# An antibody Fv against a Rotaria SAM domain-containing protein

The surface this antibody covers on its target, a SAM domain-containing protein from Rotaria, runs from an N-terminal stretch through an arginine-rich turn to a hydrophobic patch beside the C-terminal helix. All structures and outcomes here are computed, and no affinity is measured.

Target: MVVSTSLNVVSRRPERFTPSDVAAFVRGIDPSFDSLASRFLQEEIDGKALLLLTTDTLMRHMGLKLGPSLKIVHHIEKLKKT

Starting Fv: VH: QVQLQQSGAELARPGASVKLSCKASGYDLDYSGIQWLKQRPGQGLEWIGAISPGLNATKFTQKFKDKATLTADKSSTTAYMQLSSLASEDSAVYYCARGVRRYGPFAYWGQGTTLTVSS VL: QAVVTQESALTTSPGETVTLTCRSSTGAVTEEDDVNWVQEKPDHLFTGLIGGTSKRIPGVPARFSGSLIGDKAALIITGAQTEDEAIYFCALDLDDDTVFGGGTKLTVL

Modelled complex:
Amino acid sequence: MVVSTSLNVVSRRPERFTPSDVAAFVRGIDPSFDSLASRFLQEEIDGKALLLLTTDTLMRHMGLKLGPSLKIVHHIEKLKKT
Amino acid sequence: QVQLQQSGAELARPGASVKLSCKASGYDLDYSGIQWLKQRPGQGLEWIGAISPGLNATKFTQKFKDKATLTADKSSTTAYMQLSSLASEDSAVYYCARGVRRYGPFAYWGQGTTLTVSS
Amino acid sequence: QAVVTQESALTTSPGETVTLTCRSSTGAVTEEDDVNWVQEKPDHLFTGLIGGTSKRIPGVPARFSGSLIGDKAALIITGAQTEDEAIYFCALDLDDDTVFGGGTKLTVL
Repeated sequence: MVVSTSLNVVSRRPERFTPSDVAAFVRGIDPSFDSLASRFLQEEIDGKALLLLTTDTLMRHMGLKLGPSLKIVHHIEKLKKT
Repeated sequence: QVQLQQSGAELARPGASVKLSCKASGYDLDYSGIQWLKQRPGQGLEWIGAISPGLNATKFTQKFKDKATLTADKSSTTAYMQLSSLASEDSAVYYCARGVRRYGPFAYWGQGTTLTVSS
Repeated sequence: QAVVTQESALTTSPGETVTLTCRSSTGAVTEEDDVNWVQEKPDHLFTGLIGGTSKRIPGVPARFSGSLIGDKAALIITGAQTEDEAIYFCALDLDDDTVFGGGTKLTVL
């Protein structure tokens, strides 16, 4: 079921994502990622930065566990391909 | 090859609702999403809104937020737009479009669905 | 409400270069507006041409290019062909809304 919030990520190119757009993208991956989305916002990760993230960066610099890191990178790569 | 196939022409009475469909063969409804547009005779295009099922997200213009509802069925790769409380000004051709994420949201278009609202 | 303005009609000849423009009521058009250009041919056949202001969508002929010129976005057709006779729309991403221009009818004689 579609959430009725107005989100720019539905049409904006990833390179133009603001930190708020990136947070929405992360939150959209998994409902349990609310606190993680807030950390992305705190780190001021915009679209250009998002596209540079790797599993290593997420684990070493943001302290994420391997599972969430792999899931986020998978969705970043999917975002690049679509 | 990406093809967008829209449902056939609709005839409706004022006050009714209609549900239009857009099947995106050969396309994962992930992050590119499906855009919806309206074109009235002799007028330009109006953007209604968009849905990205992979991001669990929608967006509407203010004009259409109470008129249109967007849903999607990933298993059939079909997006839907329901228009409610139909009036004569809702008579138009409605299009779905999708983007290539790096190139923007309007790369590929469906053939349009003509909606006629008459008493 | 932002208004996006295009020439209503332009006429060109085969082989000529023609420039279509797209102006915003909110100010100068910039890269942040993420301009798209779309072609409508007879029987409601819509095709995307340009996205991201200047990025040619795959499969689009090289004679189509997009840029910013002064305060406006531009679609440039270098060496127009008779099959380019169509209506051309620009669209701007104005954050909470995507706004289309009224369309330019291009005639190629």

Antibody residues are marked HC (heavy chain) or LC (light chain) and numbered sequentially along each chain; unmarked residues belong to the target. Each mutant is built on and compared with the template, the best design so far.

## The arginine-rich turn and nearby loops

Binding is examined for HC I34M + HC R101G + LC K55E, and the predicted result is a loss. In CDR-H3, HC Arg101 hydrogen-bonds to the Val9 and Arg12 backbone and packs against Pro14 and Thr82, whereas glycine only grazes the target. That may outweigh removing the positive LC Lys55 from beside Arg13. HC position 34 makes no steady contact.

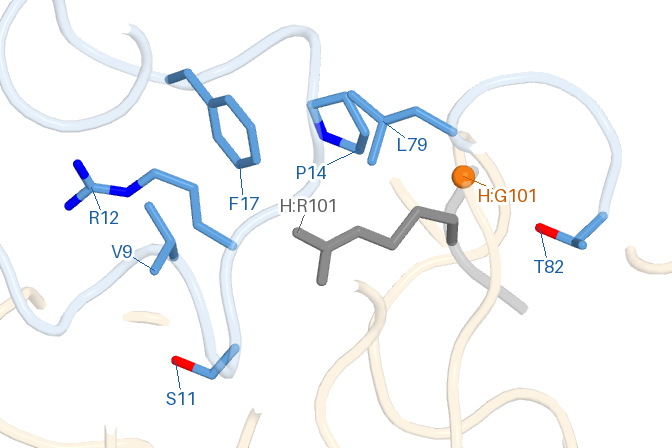
HC R101G near Val9, Arg12, Pro14 and Thr82, with the old side chain gray, the new one orange and target residues blue. Each close-up shows one of several predicted models, with close polar atoms joined by dashes; some don't hold up in repeat predictions, and the text doesn't count them.

HC S52T + LC D95S is predicted to be affinity-neutral. Threonine rests on Val10 as serine does. LC Ser95 gives up the aspartate's salt bridge to Arg12, suggesting that this pairing is dispensable.

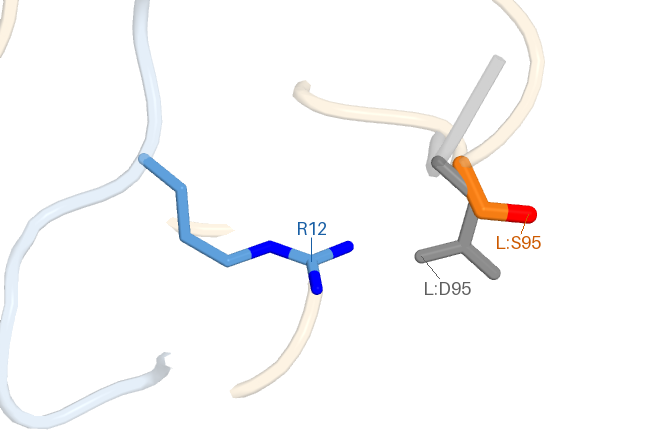
LC D95S beside Arg12.

The HC P105G + LC D34G mutant looks like a far worse binder in the model, with no reliable pose. In the template, HC Pro105 touches Ser11, and LC Asp34 of CDR-L1 pairs with Arg13 and Arg16. Lost charge pairing and looser loops are both plausible causes.

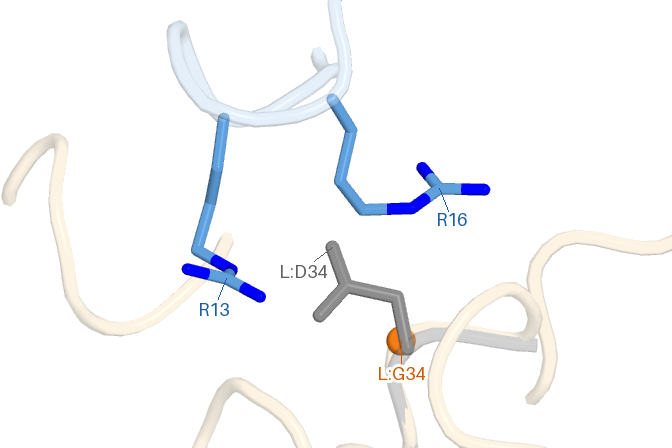
LC D34G near Arg13 and Arg16, with the mutant laid onto the template's pose.

HC S52Y + HC Y103K + LC G52P is expected to weaken the complex greatly. Its placement is uncertain, so explanations are tentative: tyrosine may crowd Val10, lysine brings positive charge near Arg13, and proline constrains CDR-L2.

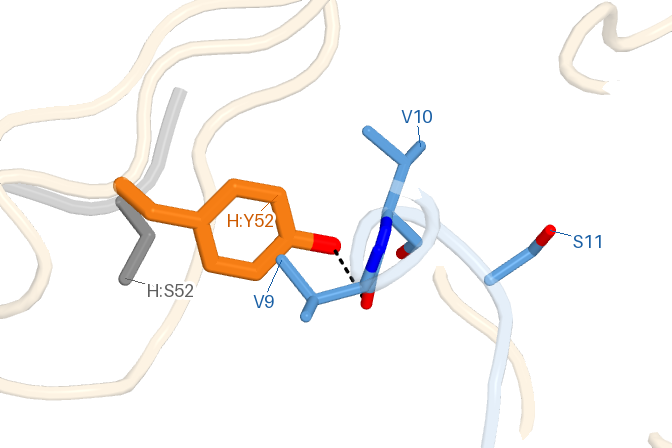
HC S52Y beside Val9, Val10 and Ser11.

With HC L29F + HC V100R + LC D93E, the predicted grip is about the same. The longer LC Glu93 loses the Arg16 salt bridge, HC position 100 still only brushes Thr82, and HC position 29 makes no steady contact. Elsewhere, salt bridges to Lys78 and Arg12 disappear, perhaps offset by new contacts with Val10 and Gly28.

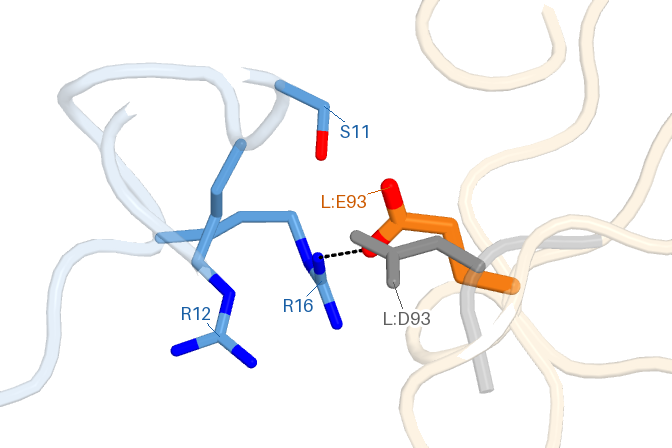
LC D93E near Ser11, Arg12 and Arg16.

## The N-terminal stretch and the Pro14 region

For HC K59N + LC K55Q, computed binding falls, and no dependable pose emerges. HC Lys59 in CDR-H2 lies along Leu7, Asn8 and Val10 and hydrogen-bonds to Asn8. Asparagine may be too short to do the same, even as the LC replacement removes a like charge near Arg13.

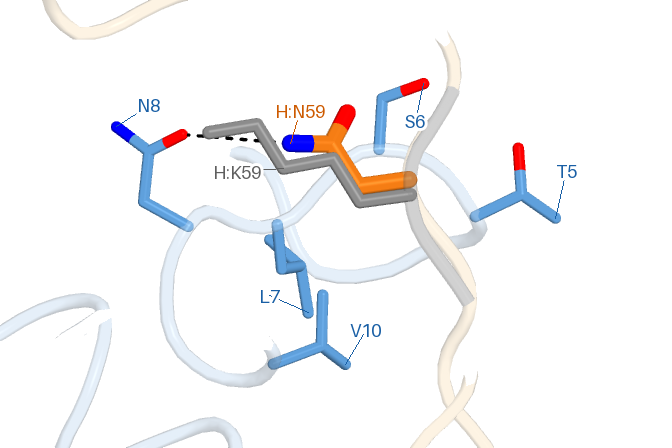
HC K59N beside Leu7, Asn8 and Val10.

HC S52I + HC A57S is predicted to be strongly affinity-reducing, with an unresolved pose. The original residues pack against Val10 and Leu7, respectively. Isoleucine's branched bulk may fit poorly, or serine may be too polar for Leu7.

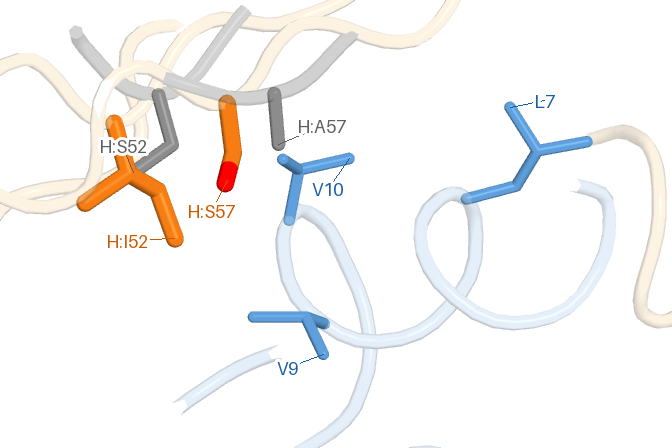
HC A57S + HC S52I near Leu7, Val9 and Val10.

HC V100L + HC R101Q + LC T98W looks like a better binder in the model and becomes the template. Leucine packs against Thr82, which valine only skims. Glutamine keeps the Pro14 contact despite losing arginine's hydrogen bonds. LC Trp98 in CDR-L3 hydrogen-bonds to the Ser11 backbone, where threonine has no steady contact, and HC Gln35 bonds to the Val10 backbone. Any of these may contribute.

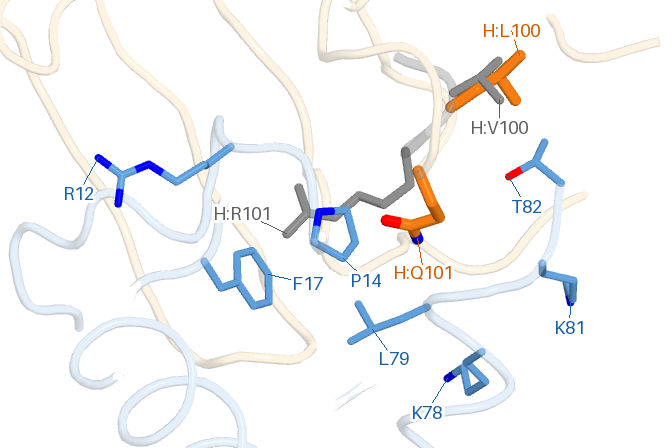
HC R101Q + HC V100L near Arg12, Pro14 and Thr82.

HC Y31M + HC K59H is expected to leave the complex about as strong. Methionine preserves the CDR-H1 tyrosine's packing on Phe25, Lys78 and Leu79 but loses His75. Histidine trades the Asn8 hydrogen bond for one to the Thr5 backbone, and CDR-H2 picks up Val2 and Val3, possibly compensating.

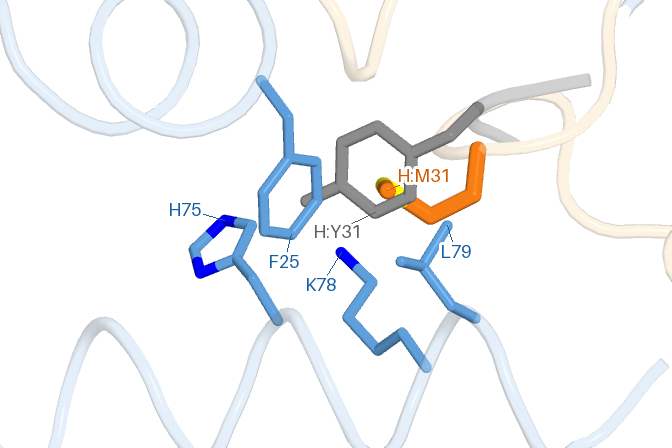
HC Y31M among Phe25, His75, Lys78 and Leu79.

With LC D34I + LC D93E, the modelled grip is far worse and the pose unreliable. Both aspartates pair with Arg16, and LC Asp34 also with Arg13. Since LC D93E appeared in a neutral mutant earlier, suspicion falls on the uncharged isoleucine.

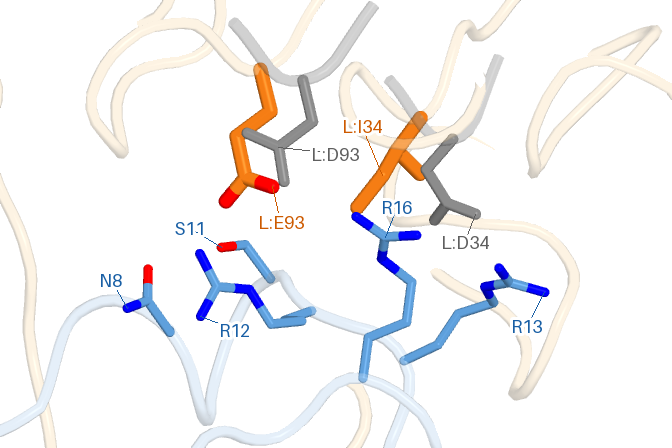
LC D93E + LC D34I near Arg12, Arg13 and Arg16.

## Packing around Ser11, Val10 and the hydrophobic patch

For HC S52L + HC P105L, the predicted result is a gain, and both replacements are carried forward. HC Leu105 packs along Ser11, Arg12 and Arg13, where the template's proline only grazes Ser11, and framework HC Trp47 now meets Ser11 too. HC Leu52 keeps the Val10 contact, so bulk alone seems not to explain the tyrosine and isoleucine mutants; shape or accompanying replacements may matter.

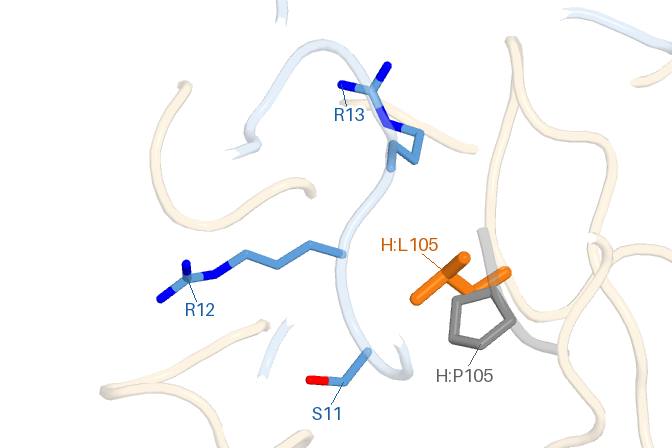
HC P105L beside Ser11, Arg12 and Arg13.

HC L29F + HC L55I + LC D93L is predicted to be affinity-enhancing and becomes the template. HC Ile55 adds Ile29 to leucine's contacts with Phe25 and Gly28, a natural hydrophobic match. LC Leu93 exchanges the Arg16 salt bridge for packing on Ser11, while LC Glu32 now pairs with Arg16. HC Phe29 makes no steady contact, and HC Asp30 loses its bridge to Lys78.

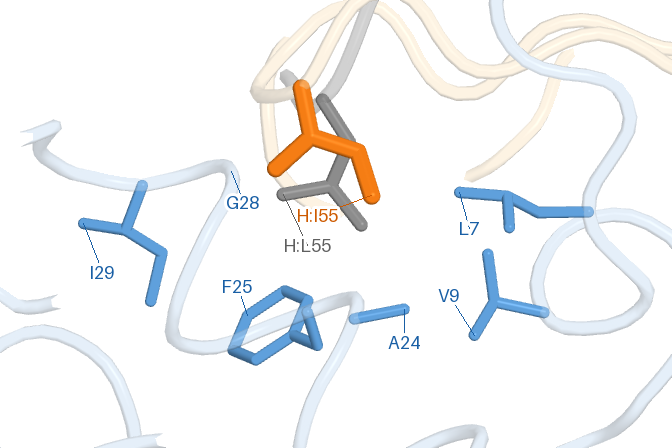
HC L55I near Phe25, Gly28 and Ile29.

LC D34S + LC L93M + LC D96S looks like a far worse binder by prediction and cannot be placed with confidence. It removes the carboxylate facing Arg13 and Arg16, along with that of LC Asp96, which by now pairs with Arg12. This lost charge seems a likelier cause than methionine replacing leucine at Ser11.

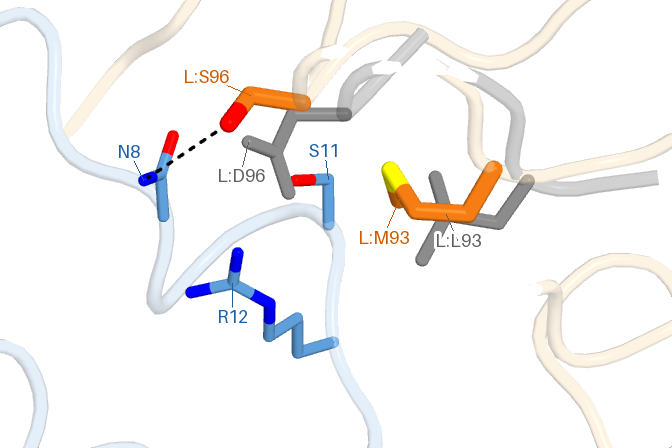
LC D96S + LC L93M near Asn8, Ser11 and Arg12.

HC G33A + LC D95N is expected to strengthen the complex, and both replacements enter the template. Alanine's methyl group packs against Val10, where glycine has no steady contact, and HC Tyr31 extends to Ile29. LC position 95 engages nothing steadily before or after, so tighter hydrophobic packing is the likelier explanation.

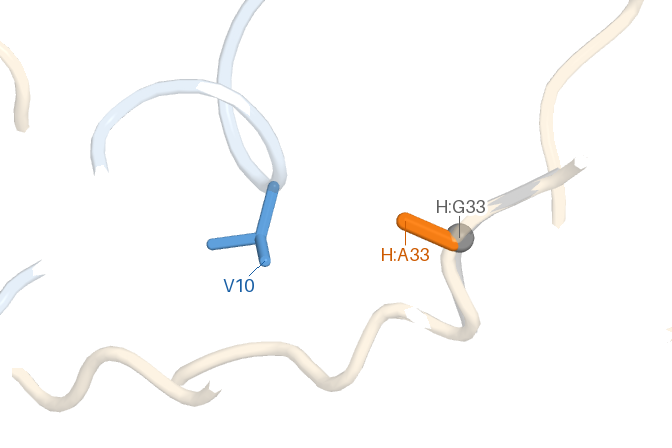
HC G33A beside Val10.

## The Asn8 edge and the arginines

With HC K59A + HC Y103G, the predicted grip is far worse. Alanine touches Leu7 but loses lysine's Asn8 hydrogen bond and Val10 packing, and the HC contacts with Ile29 disappear. HC position 103 only brushes Arg13 either way, though glycine could loosen CDR-H3.

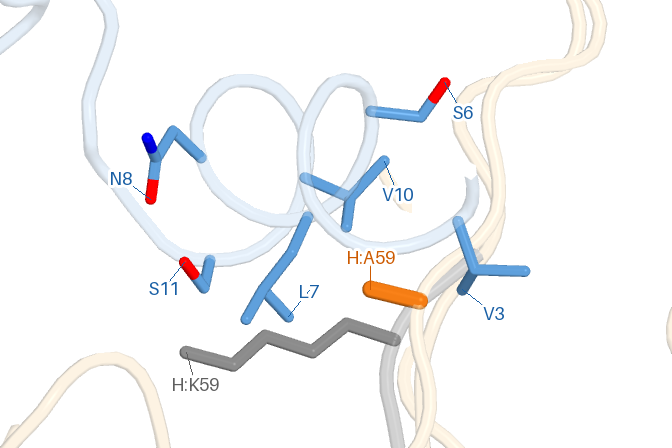
HC K59A near Leu7, Asn8 and Val10.

For HC L100R + HC G104S + LC D34E, computed binding drops sharply. Glutamate keeps the salt bridges to Arg13 and Arg16, while HC positions 100 and 104 remain marginal contacts. Packing on Ile29 is lost, but the local contacts do not explain so large a drop.

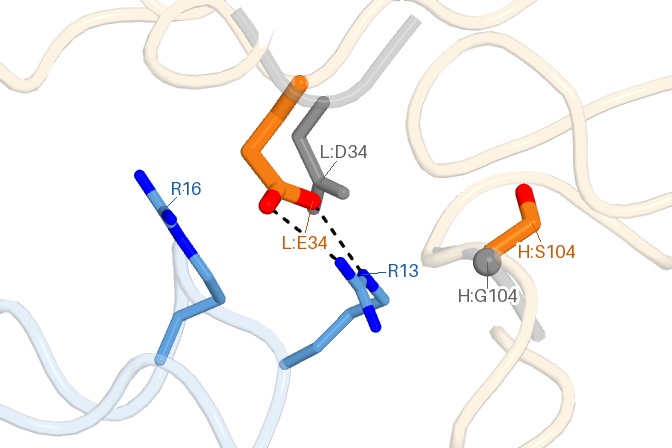
LC D34E + HC G104S beside Arg13 and Arg16.

HC L100W + LC D96Y is predicted to be strongly affinity-reducing. Tyrosine packs on Asn8 and Arg12 and hydrogen-bonds to Asp21, but cannot replace the Arg12 salt bridge. Tryptophan, like leucine here, only skims Thr82, and contacts with Val10 and Ile29 are lost elsewhere.

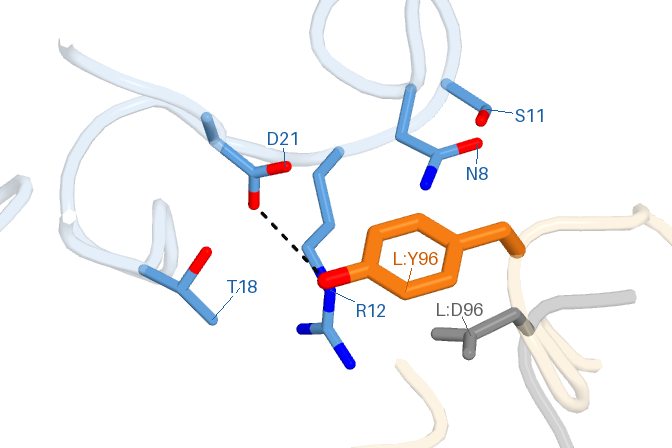
LC D96Y near Asn8, Arg12 and Asp21.

HC G99M + LC D96G looks like a far worse binder in the model. Glycine bonds to Ser11 through its backbone but gives up Asn8 packing and the Arg12 salt bridge, again pointing to the missing carboxylate. Methionine only grazes Val10 and Ser11, and HC Trp47 loses Ser11.

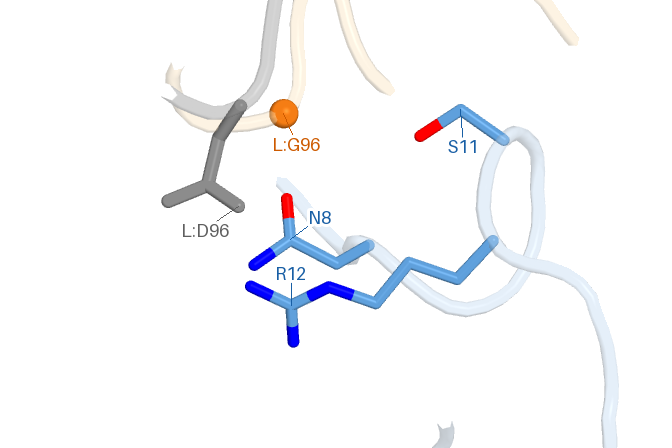
LC D96G near Asn8, Ser11 and Arg12.

## What this target favors

The best design is the template that emerges from HC G33A + LC D95N. It is predicted to bind far better than the start, with a confidently modelled interface. It carries HC L29F + G33A + S52L + L55I + V100L + R101Q + P105L and LC D93L + D95N + T98W.

Final Fv: VH: QVQLQQSGAELARPGASVKLSCKASGYDFDYSAIQWLKQRPGQGLEWIGAILPGINATKFTQKFKDKATLTADKSSTTAYMQLSSLASEDSAVYYCARGLQRYGLFAYWGQGTTLTVSS VL: QAVVTQESALTTSPGETVTLTCRSSTGAVTEEDDVNWVQEKPDHLFTGLIGGTSKRIPGVPARFSGSLIGDKAALIITGAQTEDEAIYFCALLLNDDWVFGGGTKLTVL

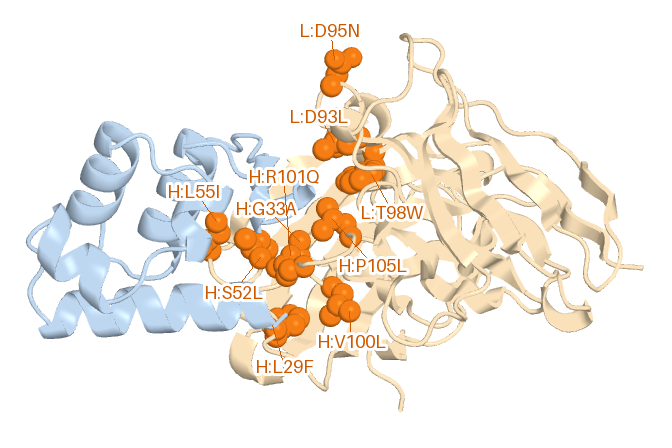
The final complex, with the target pale blue, the antibody pale orange and side chains that differ from the start as orange spheres.

Replacements always come in groups, so each position's role is an inference. The predictions favor nonpolar packing from Val9 to Arg13, supplied by HC Ala33, HC Leu52 and HC Leu105, with HC Gln35 and LC Trp98 hydrogen-bonding to the target's backbone. The Phe25 and Ile29 patch suits hydrophobic side chains such as HC Tyr31 and HC Ile55. HC Gln101 covers Pro14 and Thr82, and HC Asp28 pairs with Lys78.

The arginines favor well-placed acids: LC Asp34 for Arg13 and Arg16, LC Glu32 for Arg16, and LC Asp96 for Arg12, while the acids at LC positions 93 and 95 appear expendable. Asn8 suits a long polar neighbor at HC position 59, either lysine or histidine. The predictions argue against shortening that residue to alanine or asparagine, reducing HC position 101 to glycine, or replacing LC Asp34 or LC Asp96; every mutant that alters either aspartate is predicted to bind far worse, even one that keeps the charge.